Nanobody replacements at the interface with TrbM

The target, bacterial conjugal transfer protein TrbM: MKNTVITAVLLCAFAAGTAHAEEKADPNDPCVMVLCLAGKLDGSSPVECDPMYKSFMSIRKKNKHGFLPNHTADARKKKLNECPAADAGTVNKIISSFGRLKSF

The starting nanobody: QVQLQESGGGLVQAGGSLRLSCAASGSVRNRAIGGWYRQAPGKQRELLASILGPRFTIYADSVKDRFTISRDNAKNTVYLQINSLKPEDTAVYYCNSLQDESPGTARFYWGQGTQVTVSS

Here is the predicted structure of the unmutated complex.
Amino acid sequence: MKNTVITAVLLCAFAAGTAHAEEKADPNDPCVMVLCLAGKLDGSSPVECDPMYKSFMSIRKKNKHGFLPNHTADARKKKLNECPAADAGTVNKIISSFGRLKSF
Amino acid sequence: QVQLQESGGGLVQAGGSLRLSCAASGSVRNRAIGGWYRQAPGKQRELLASILGPRFTIYADSVKDRFTISRDNAKNTVYLQINSLKPEDTAVYYCNSLQDESPGTARFYWGQGTQVTVSS
């Protein structure tokens, strides 16, 4: 009854271990994006990577005349390079293969 | 759901090596993606290495010559071999795994961490 405080304490106490035990993956995380796309180059496309493929493909540049492949590749390369662990060679291979695509 | 447990940390002298293990249990639907991170006191958590599939890996530049990530799918375990340890490698080491809980919704599961302490 006045254990409402205990309930609130239990909510706070539960948060200590489990609050960071799981979290929704950010499809825009550049390091996960690099990992997923590099794996795709190597023929490995686990379903967990689908949001990251979609996020990468959603990076598009266009003007009044349509899709701009080279500007798109530049924007995608810039995104992947936000990952400190991204090797430049790996990023270049990803962009060479996928950077100008409208879809997979 | 998925539970991860790190082990293999401890106190080691500079120049030494440790093998960290990240064992997965529970409802592990696939073991395609795992990663190792560390966090030193007062610092941000940093990615050290990730593995996708049987052998595709990325590494932070700071550790790529000394650390090796690998996996044993039969044991649902991802490893981090950490060699030539330096006092600046002292941190809590965490592993994670990316799992798809439902179509289009992926979650990272994290371990509780294992302490690595490197003395000079």

The site has a helical face and an extended stretch. On the helical face, target Leu35 and the nearby loop residue Pro46 meet the nanobody's CDR1 and CDR2, while target Val47 and Glu48 meet CDR3. The end of CDR3 and framework Trp110 then run alongside target Ala21 to Ala25, pairing backbone to backbone. Numbering is sequential along each chain and follows no antibody scheme. Every structure and outcome here is computed rather than measured. Each mutant is compared with its parent, the best design up to that point.

1. L52V shortens a CDR2 leucine that rests on target Leu35 and Pro46. The way I see it, the replacement is a non-event for predicted binding, and the parent stays. Val52 only grazes target Leu35, Gly39 and Ser44, so some loosening seems tolerable here.

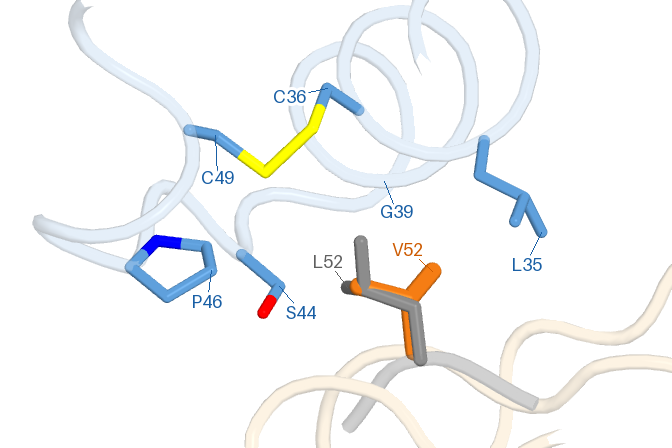
L52V, with the old side chain in gray, the new one in orange, and target residues including Leu35 and Pro46 in blue. Only one of the repeated predictions is pictured each time, with dashes for its possible hydrogen bonds; some don't hold up in repeat predictions, and the text doesn't count them.

2. N30H, F56Y and L98N alter all three CDRs. Asn30 brushes target Glu48, Phe56 lies against target Leu35 and Ala38, and Leu98 leans on target Glu48. With these replacements, the binder is predicted to rank below the parent. The mutant cannot be placed reliably on the target, so I cannot say which change is responsible.

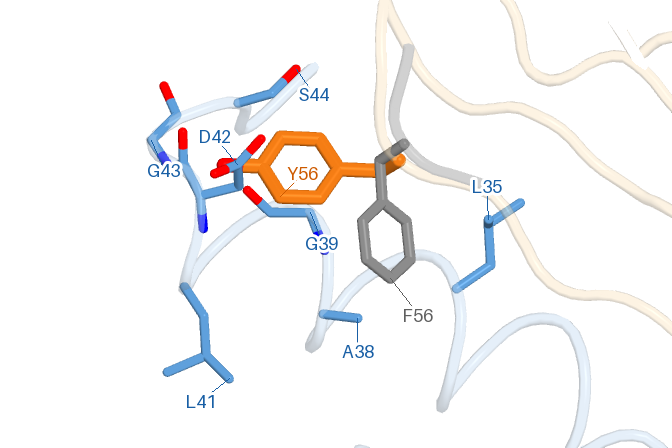
F56Y laid onto the parent's pose, near target Leu35, Ala38 and Asp42.

3. I58Y puts an aromatic ring in CDR2, where isoleucine touches target Leu35. The mutant's computed affinity comes out behind the parent's. No trustworthy pose emerges, though the longer, more polar tyrosine may fit this hydrophobic contact poorly.

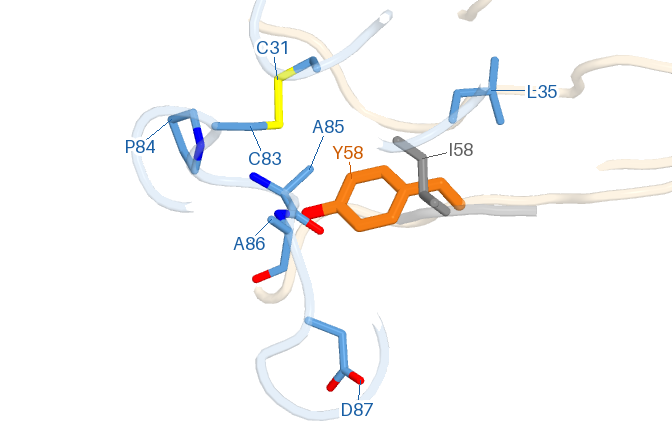
I58Y laid onto the parent's pose, near target Cys31, Leu35 and Ala85.

4. N30A, A106G and Y109P come together. Asn30 skims target Glu48; in CDR3, Ala106 pairs its backbone with target Ala25, and Tyr109 packs against and hydrogen-bonds to target Glu22. I read the set as a large loss for predicted binding. The pose is uncertain and no change is isolated, but flexible glycine and proline, which lacks a backbone NH, could both unsettle the strand pairing.

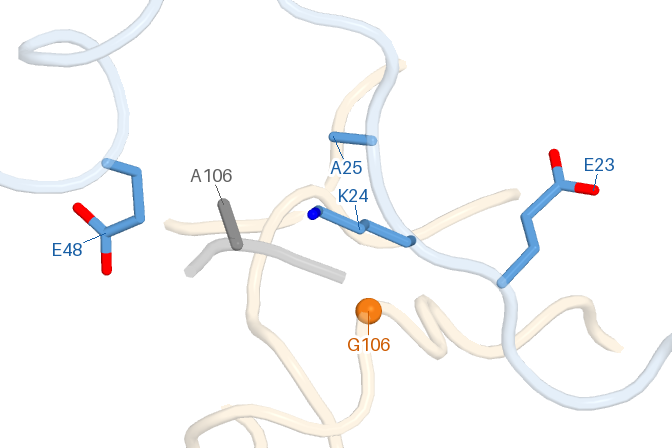
A106G laid onto the parent's pose, beside target Glu23, Lys24 and Ala25.

5. D100K, A106Y and Y109M all fall in CDR3. Asp100 sits against target Val47 and Glu48, while Ala106 and Tyr109 hold target Ala25 and Glu22, respectively. With this trio, the nanobody is expected to rank below the parent as a binder. Without a dependable model of the complex, the contacts offer no explanation.

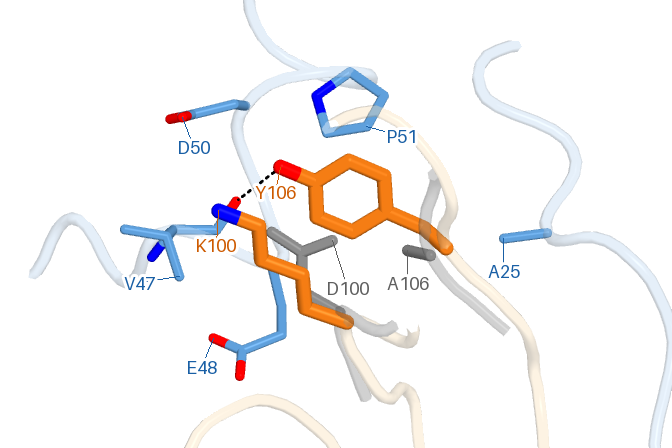
A106Y and D100K, with target Ala25, Val47, Glu48 and Pro51.

6. Q99K, T105N and R107I also lie in CDR3. Gln99 just reaches target Glu48, Thr105 has no consistent partner, and Arg107 lies along target Glu22 and Glu23. The predicted affinity comes out ahead, and this mutant becomes the parent. Lys99 remains peripheral, Asn105 hydrogen-bonds to target Lys24, and Ile107 packs against that lysine as well as both glutamates. A β-branched isoleucine may suit the extended backbone, although the credit belongs to the set.

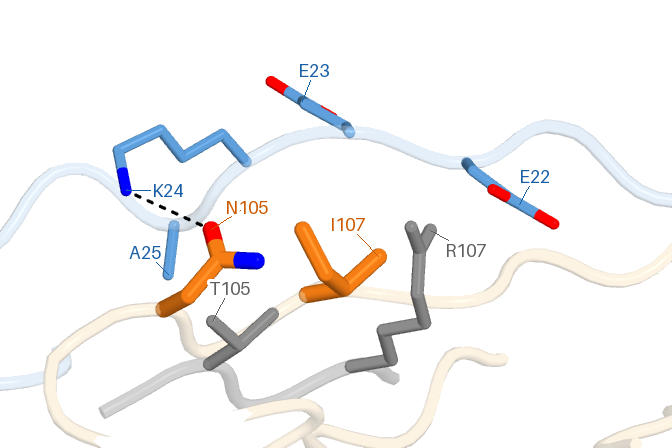
R107I and T105N beside target Glu22 through Ala25.

7. D100I, I107Q and F108A change CDR3 again. Asp100 meets target Val47 and Glu48, and Ile107 spans target Glu22 to Lys24. Phe108 pairs its backbone with target Glu23 and packs against target Ala25 and Val32. To my eye, this is a heavy loss for modelled binding. The mutant finds no convincing pose; removing the ring is a plausible cause, but this combination cannot establish it.

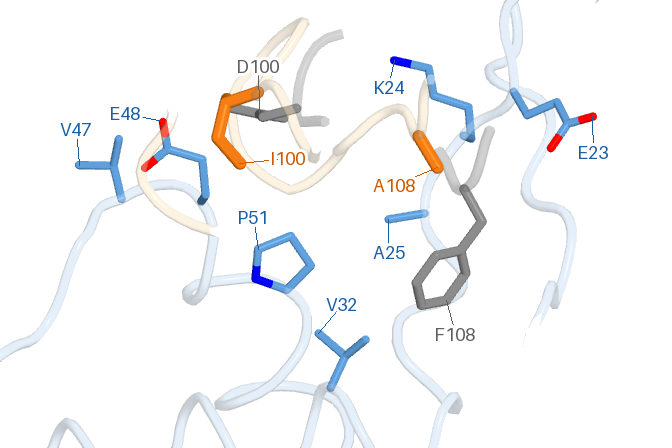
F108A and D100I, with target Ala25, Val32, Val47 and Glu48.

8. L98F enlarges the CDR3 leucine that leans on target Glu48. With phenylalanine here, the binder is predicted to fall far below the parent. Its placement is unresolved, and I suspect the rigid ring needs more room than this position offers.

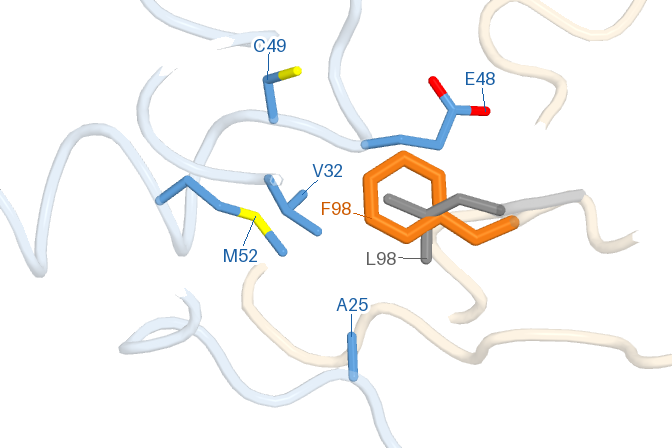
L98F among target Val32, Glu48, Cys49 and Met52.

9. I33M replaces a CDR1 isoleucine that, in this parent, lightly touches target Leu35, Cys36, Pro46, Glu48 and Cys49. Set against the parent, the mutant's computed affinity comes out behind. Met33 settles on target Val32 and Leu35, and binder Leu52 picks up target Cys36. These added contacts do not explain the loss.

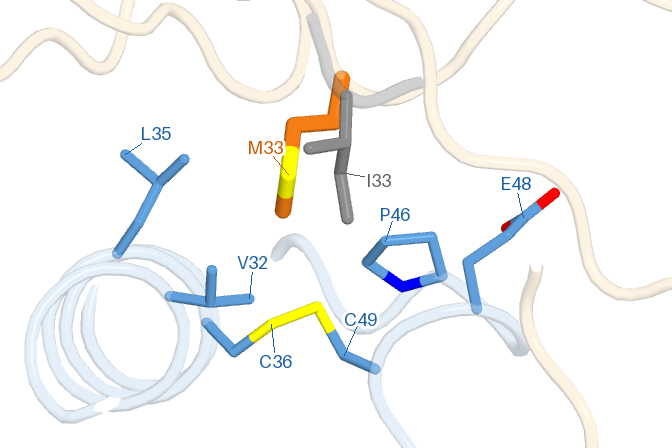
I33M near target Val32, Leu35, Cys36 and Pro46.

10. D100L exchanges the CDR3 aspartate lying against target Val47 and Glu48 for a nonpolar residue of similar shape. The way I see it, this is a gain for predicted binding, and it is carried forward. Leu100 keeps both neighbors and reaches target Pro51. It probably helps by removing a negative charge beside the glutamate and giving the valine a hydrophobic partner.

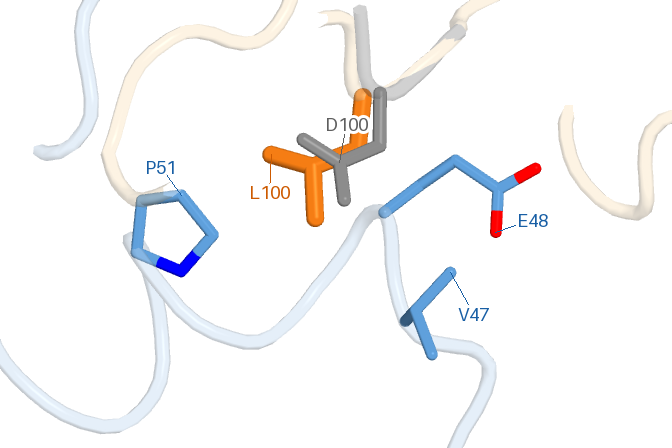
D100L with target Val47, Glu48 and Pro51.

11. R31M, L52V and F108A span the three CDRs. Arg31 forms a salt bridge with target Glu48, Leu52 covers target Leu35, Gly39 and Pro46, and Phe108 rests on target Ala25 and Val32. With these replacements, the binder is expected to rank far below the parent. Met31 has no stable contact, Val52 retains target Leu35 and Pro46, and Ala108 keeps only its backbone bond to target Glu23. Binder Ile33 gains target Glu48. Since L52V alone is neutral in the starting design, I suspect the lost salt bridge, the lost ring, or both.

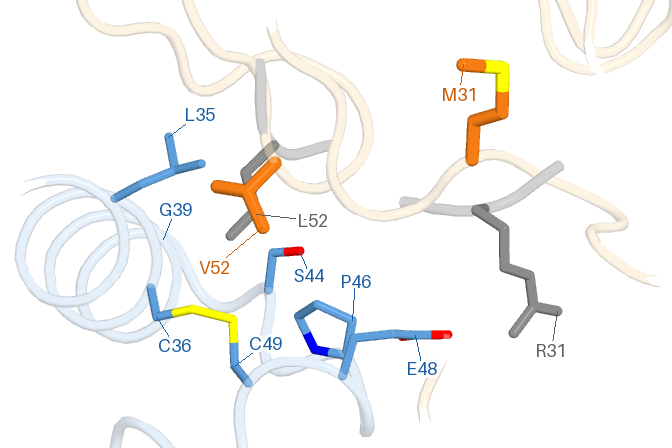
L52V and R31M, with target Leu35, Pro46 and Glu48.

12. L52F enlarges that same CDR2 leucine over target Leu35, Gly39 and Pro46. The mutant's predicted affinity comes out far behind the parent's. Phe52 keeps those neighbors and adds target Ser44 and Cys49, so lost contact is not the explanation. With valine tolerated, my inference is that the ring is too bulky to sit comfortably.

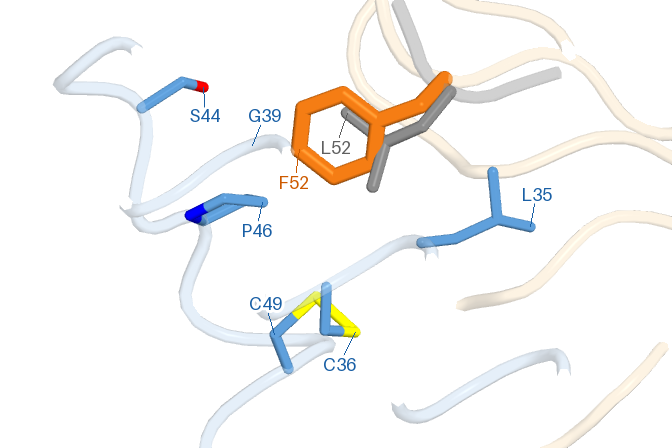
L52F among target Leu35, Gly39, Ser44, Pro46 and Cys49.

13. A106V adds branching to the CDR3 alanine whose backbone pairs with target Ala25. I read it as a large loss for computed binding. The hydrogen bond survives, Val106 packs against target Ala25 and Pro51, and binder Ile33 gains target Pro46. Nothing there accounts for the drop, though extra bulk might strain the paired strand.

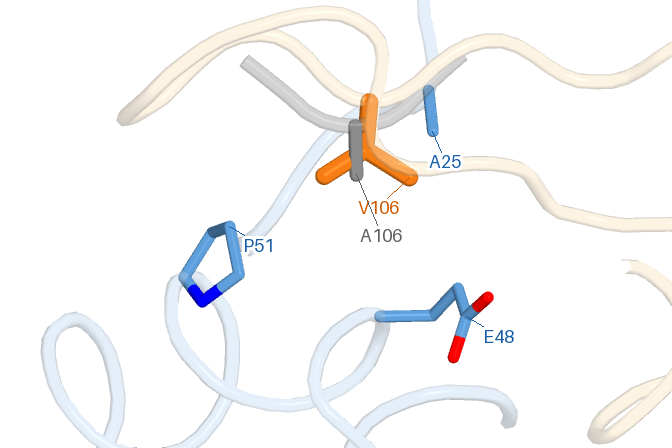
A106V beside target Ala25, Glu48 and Pro51.

14. F108A, now alone, removes the CDR3 ring that lies on target Ala25 and Val32. With this replacement, the binder is predicted to rank far below the parent. Ala108 keeps the backbone bond to target Glu23, and binder Trp110 now packs against that glutamate, but the ring's contacts are gone. Backbone pairing apparently needs this hydrophobic anchor, whose absence could also account for much of the loss in mutants 7 and 11.

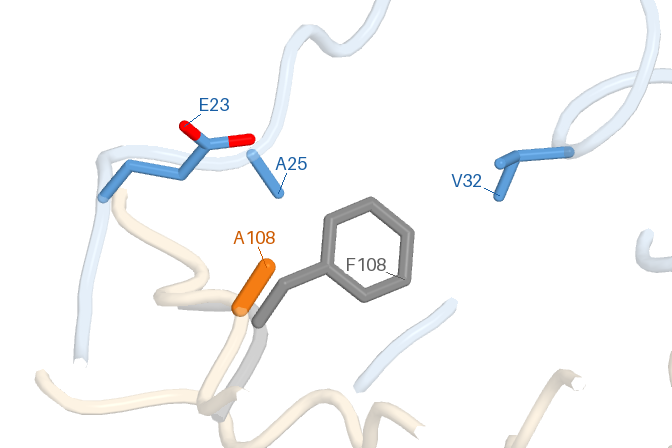
F108A with target Glu23, Ala25 and Val32.

15. F56T puts a small hydroxyl-bearing residue in CDR2, where the parent's phenylalanine packs only against target Ala38. The modelled affinity comes out far ahead, making this the new parent. Thr56 sits against target Ala38 and Gly39 and hydrogen-bonds to target Asp42. Binder Arg55 also bonds to that aspartate's backbone, and binder Ile33 gains target Pro46. The shorter side chain probably lets the loop settle against the polar end of the helix.

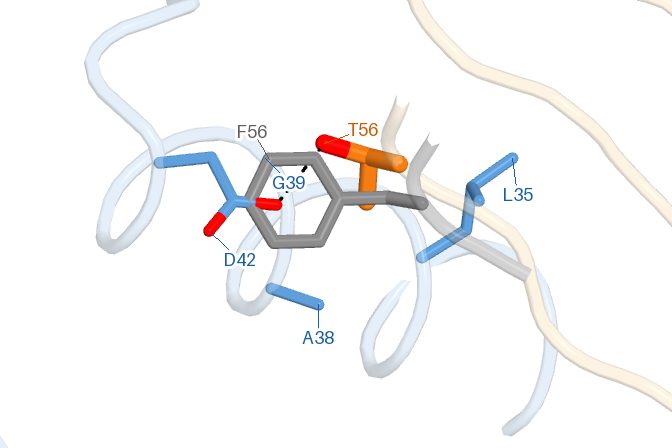
F56T beside target Leu35, Ala38, Gly39 and Asp42.

16. I33H, L52N and R55Y alter CDR1 and CDR2. Ile33 touches target Pro46, Leu52 covers target Leu35, Cys36, Gly39 and Pro46, and Arg55 bonds to the backbone of target Asp42. As I see it, the combination is a large loss for predicted binding. His33 and Asn52 both pack against target Leu35, with Asn52 also bonding to its backbone, while Tyr55 finds no lasting partner. Binder Leu100 regains target Pro51, a contact absent in this parent. Polar groups on a hydrophobic patch and the lost arginine bond may both contribute.

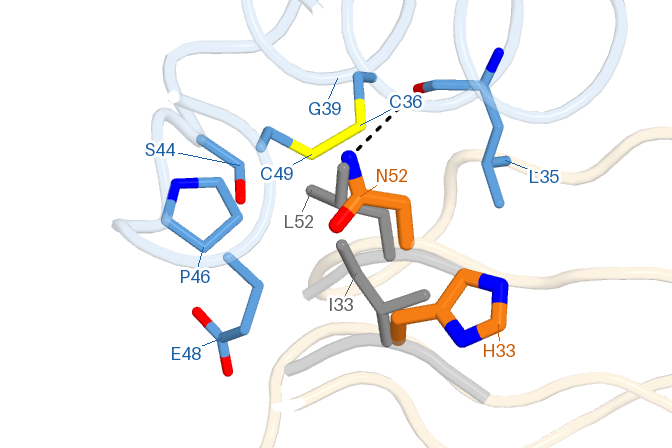
L52N and I33H, with target Leu35, Cys36, Gly39 and Pro46.

17. I51Y replaces a CDR2 isoleucine that only grazes target Leu35. With tyrosine here, the binder is expected to rank below the parent. Tyr51 makes the same glancing contact, but the salt bridge between binder Arg31 and target Glu48 disappears. That suggests an indirect cost, perhaps through a shift in CDR1.

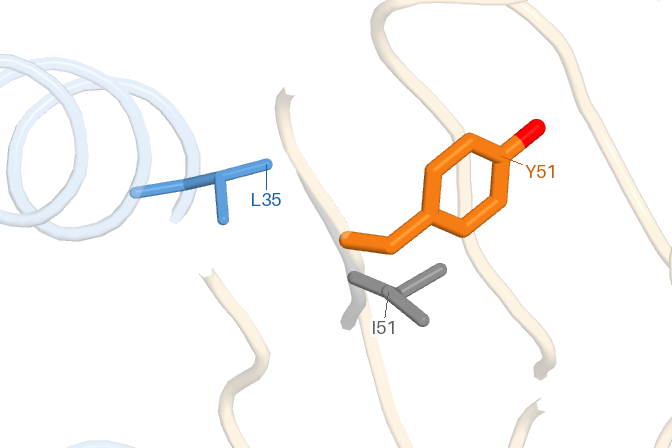
I51Y near target Leu35.

The best design is mutant 15, which carries Q99K, T105N, R107I, D100L and F56T. It is predicted to bind far better than the starting nanobody, and its interface is modelled with confidence.

Its sequence: QVQLQESGGGLVQAGGSLRLSCAASGSVRNRAIGGWYRQAPGKQRELLASILGPRTTIYADSVKDRFTISRDNAKNTVYLQINSLKPEDTAVYYCNSLKLESPGNAIFYWGQGTQVTVSS

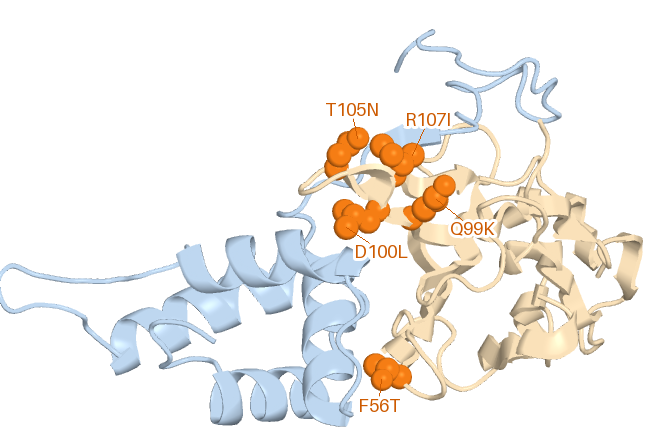
The final complex, with TrbM in pale blue, the nanobody in pale orange, and side chains that differ from the start as orange spheres.

Along the extended stretch, the predictions favor backbone pairing of binder Ala106, Phe108 and Trp110 with target Ala25, Glu23 and Ala21. Position 106 does best as alanine among the residues tried, and position 108 appears to need its ring against target Ala25 and Val32. Binder Asn105 and Ile107 engage target Lys24, though they are supported only as a set with binder Lys99.

On the helical face, the predictions favor medium-sized aliphatic side chains at binder positions 33, 52 and 58, around target Leu35 and Pro46. Near target Val47 and Glu48, they favor leucine at binder positions 98 and 100, and probably the salt bridge from binder Arg31. At binder position 56 they prefer small, polar threonine, which joins Arg55 in hydrogen-bonding to target Asp42. They argue against aspartate at binder position 100, methionine at 33, and the aromatic replacements tried at 51, 52, 58 and 98. Added contact alone is a poor guide here, since several replacements touch more of TrbM and are still predicted to bind less well.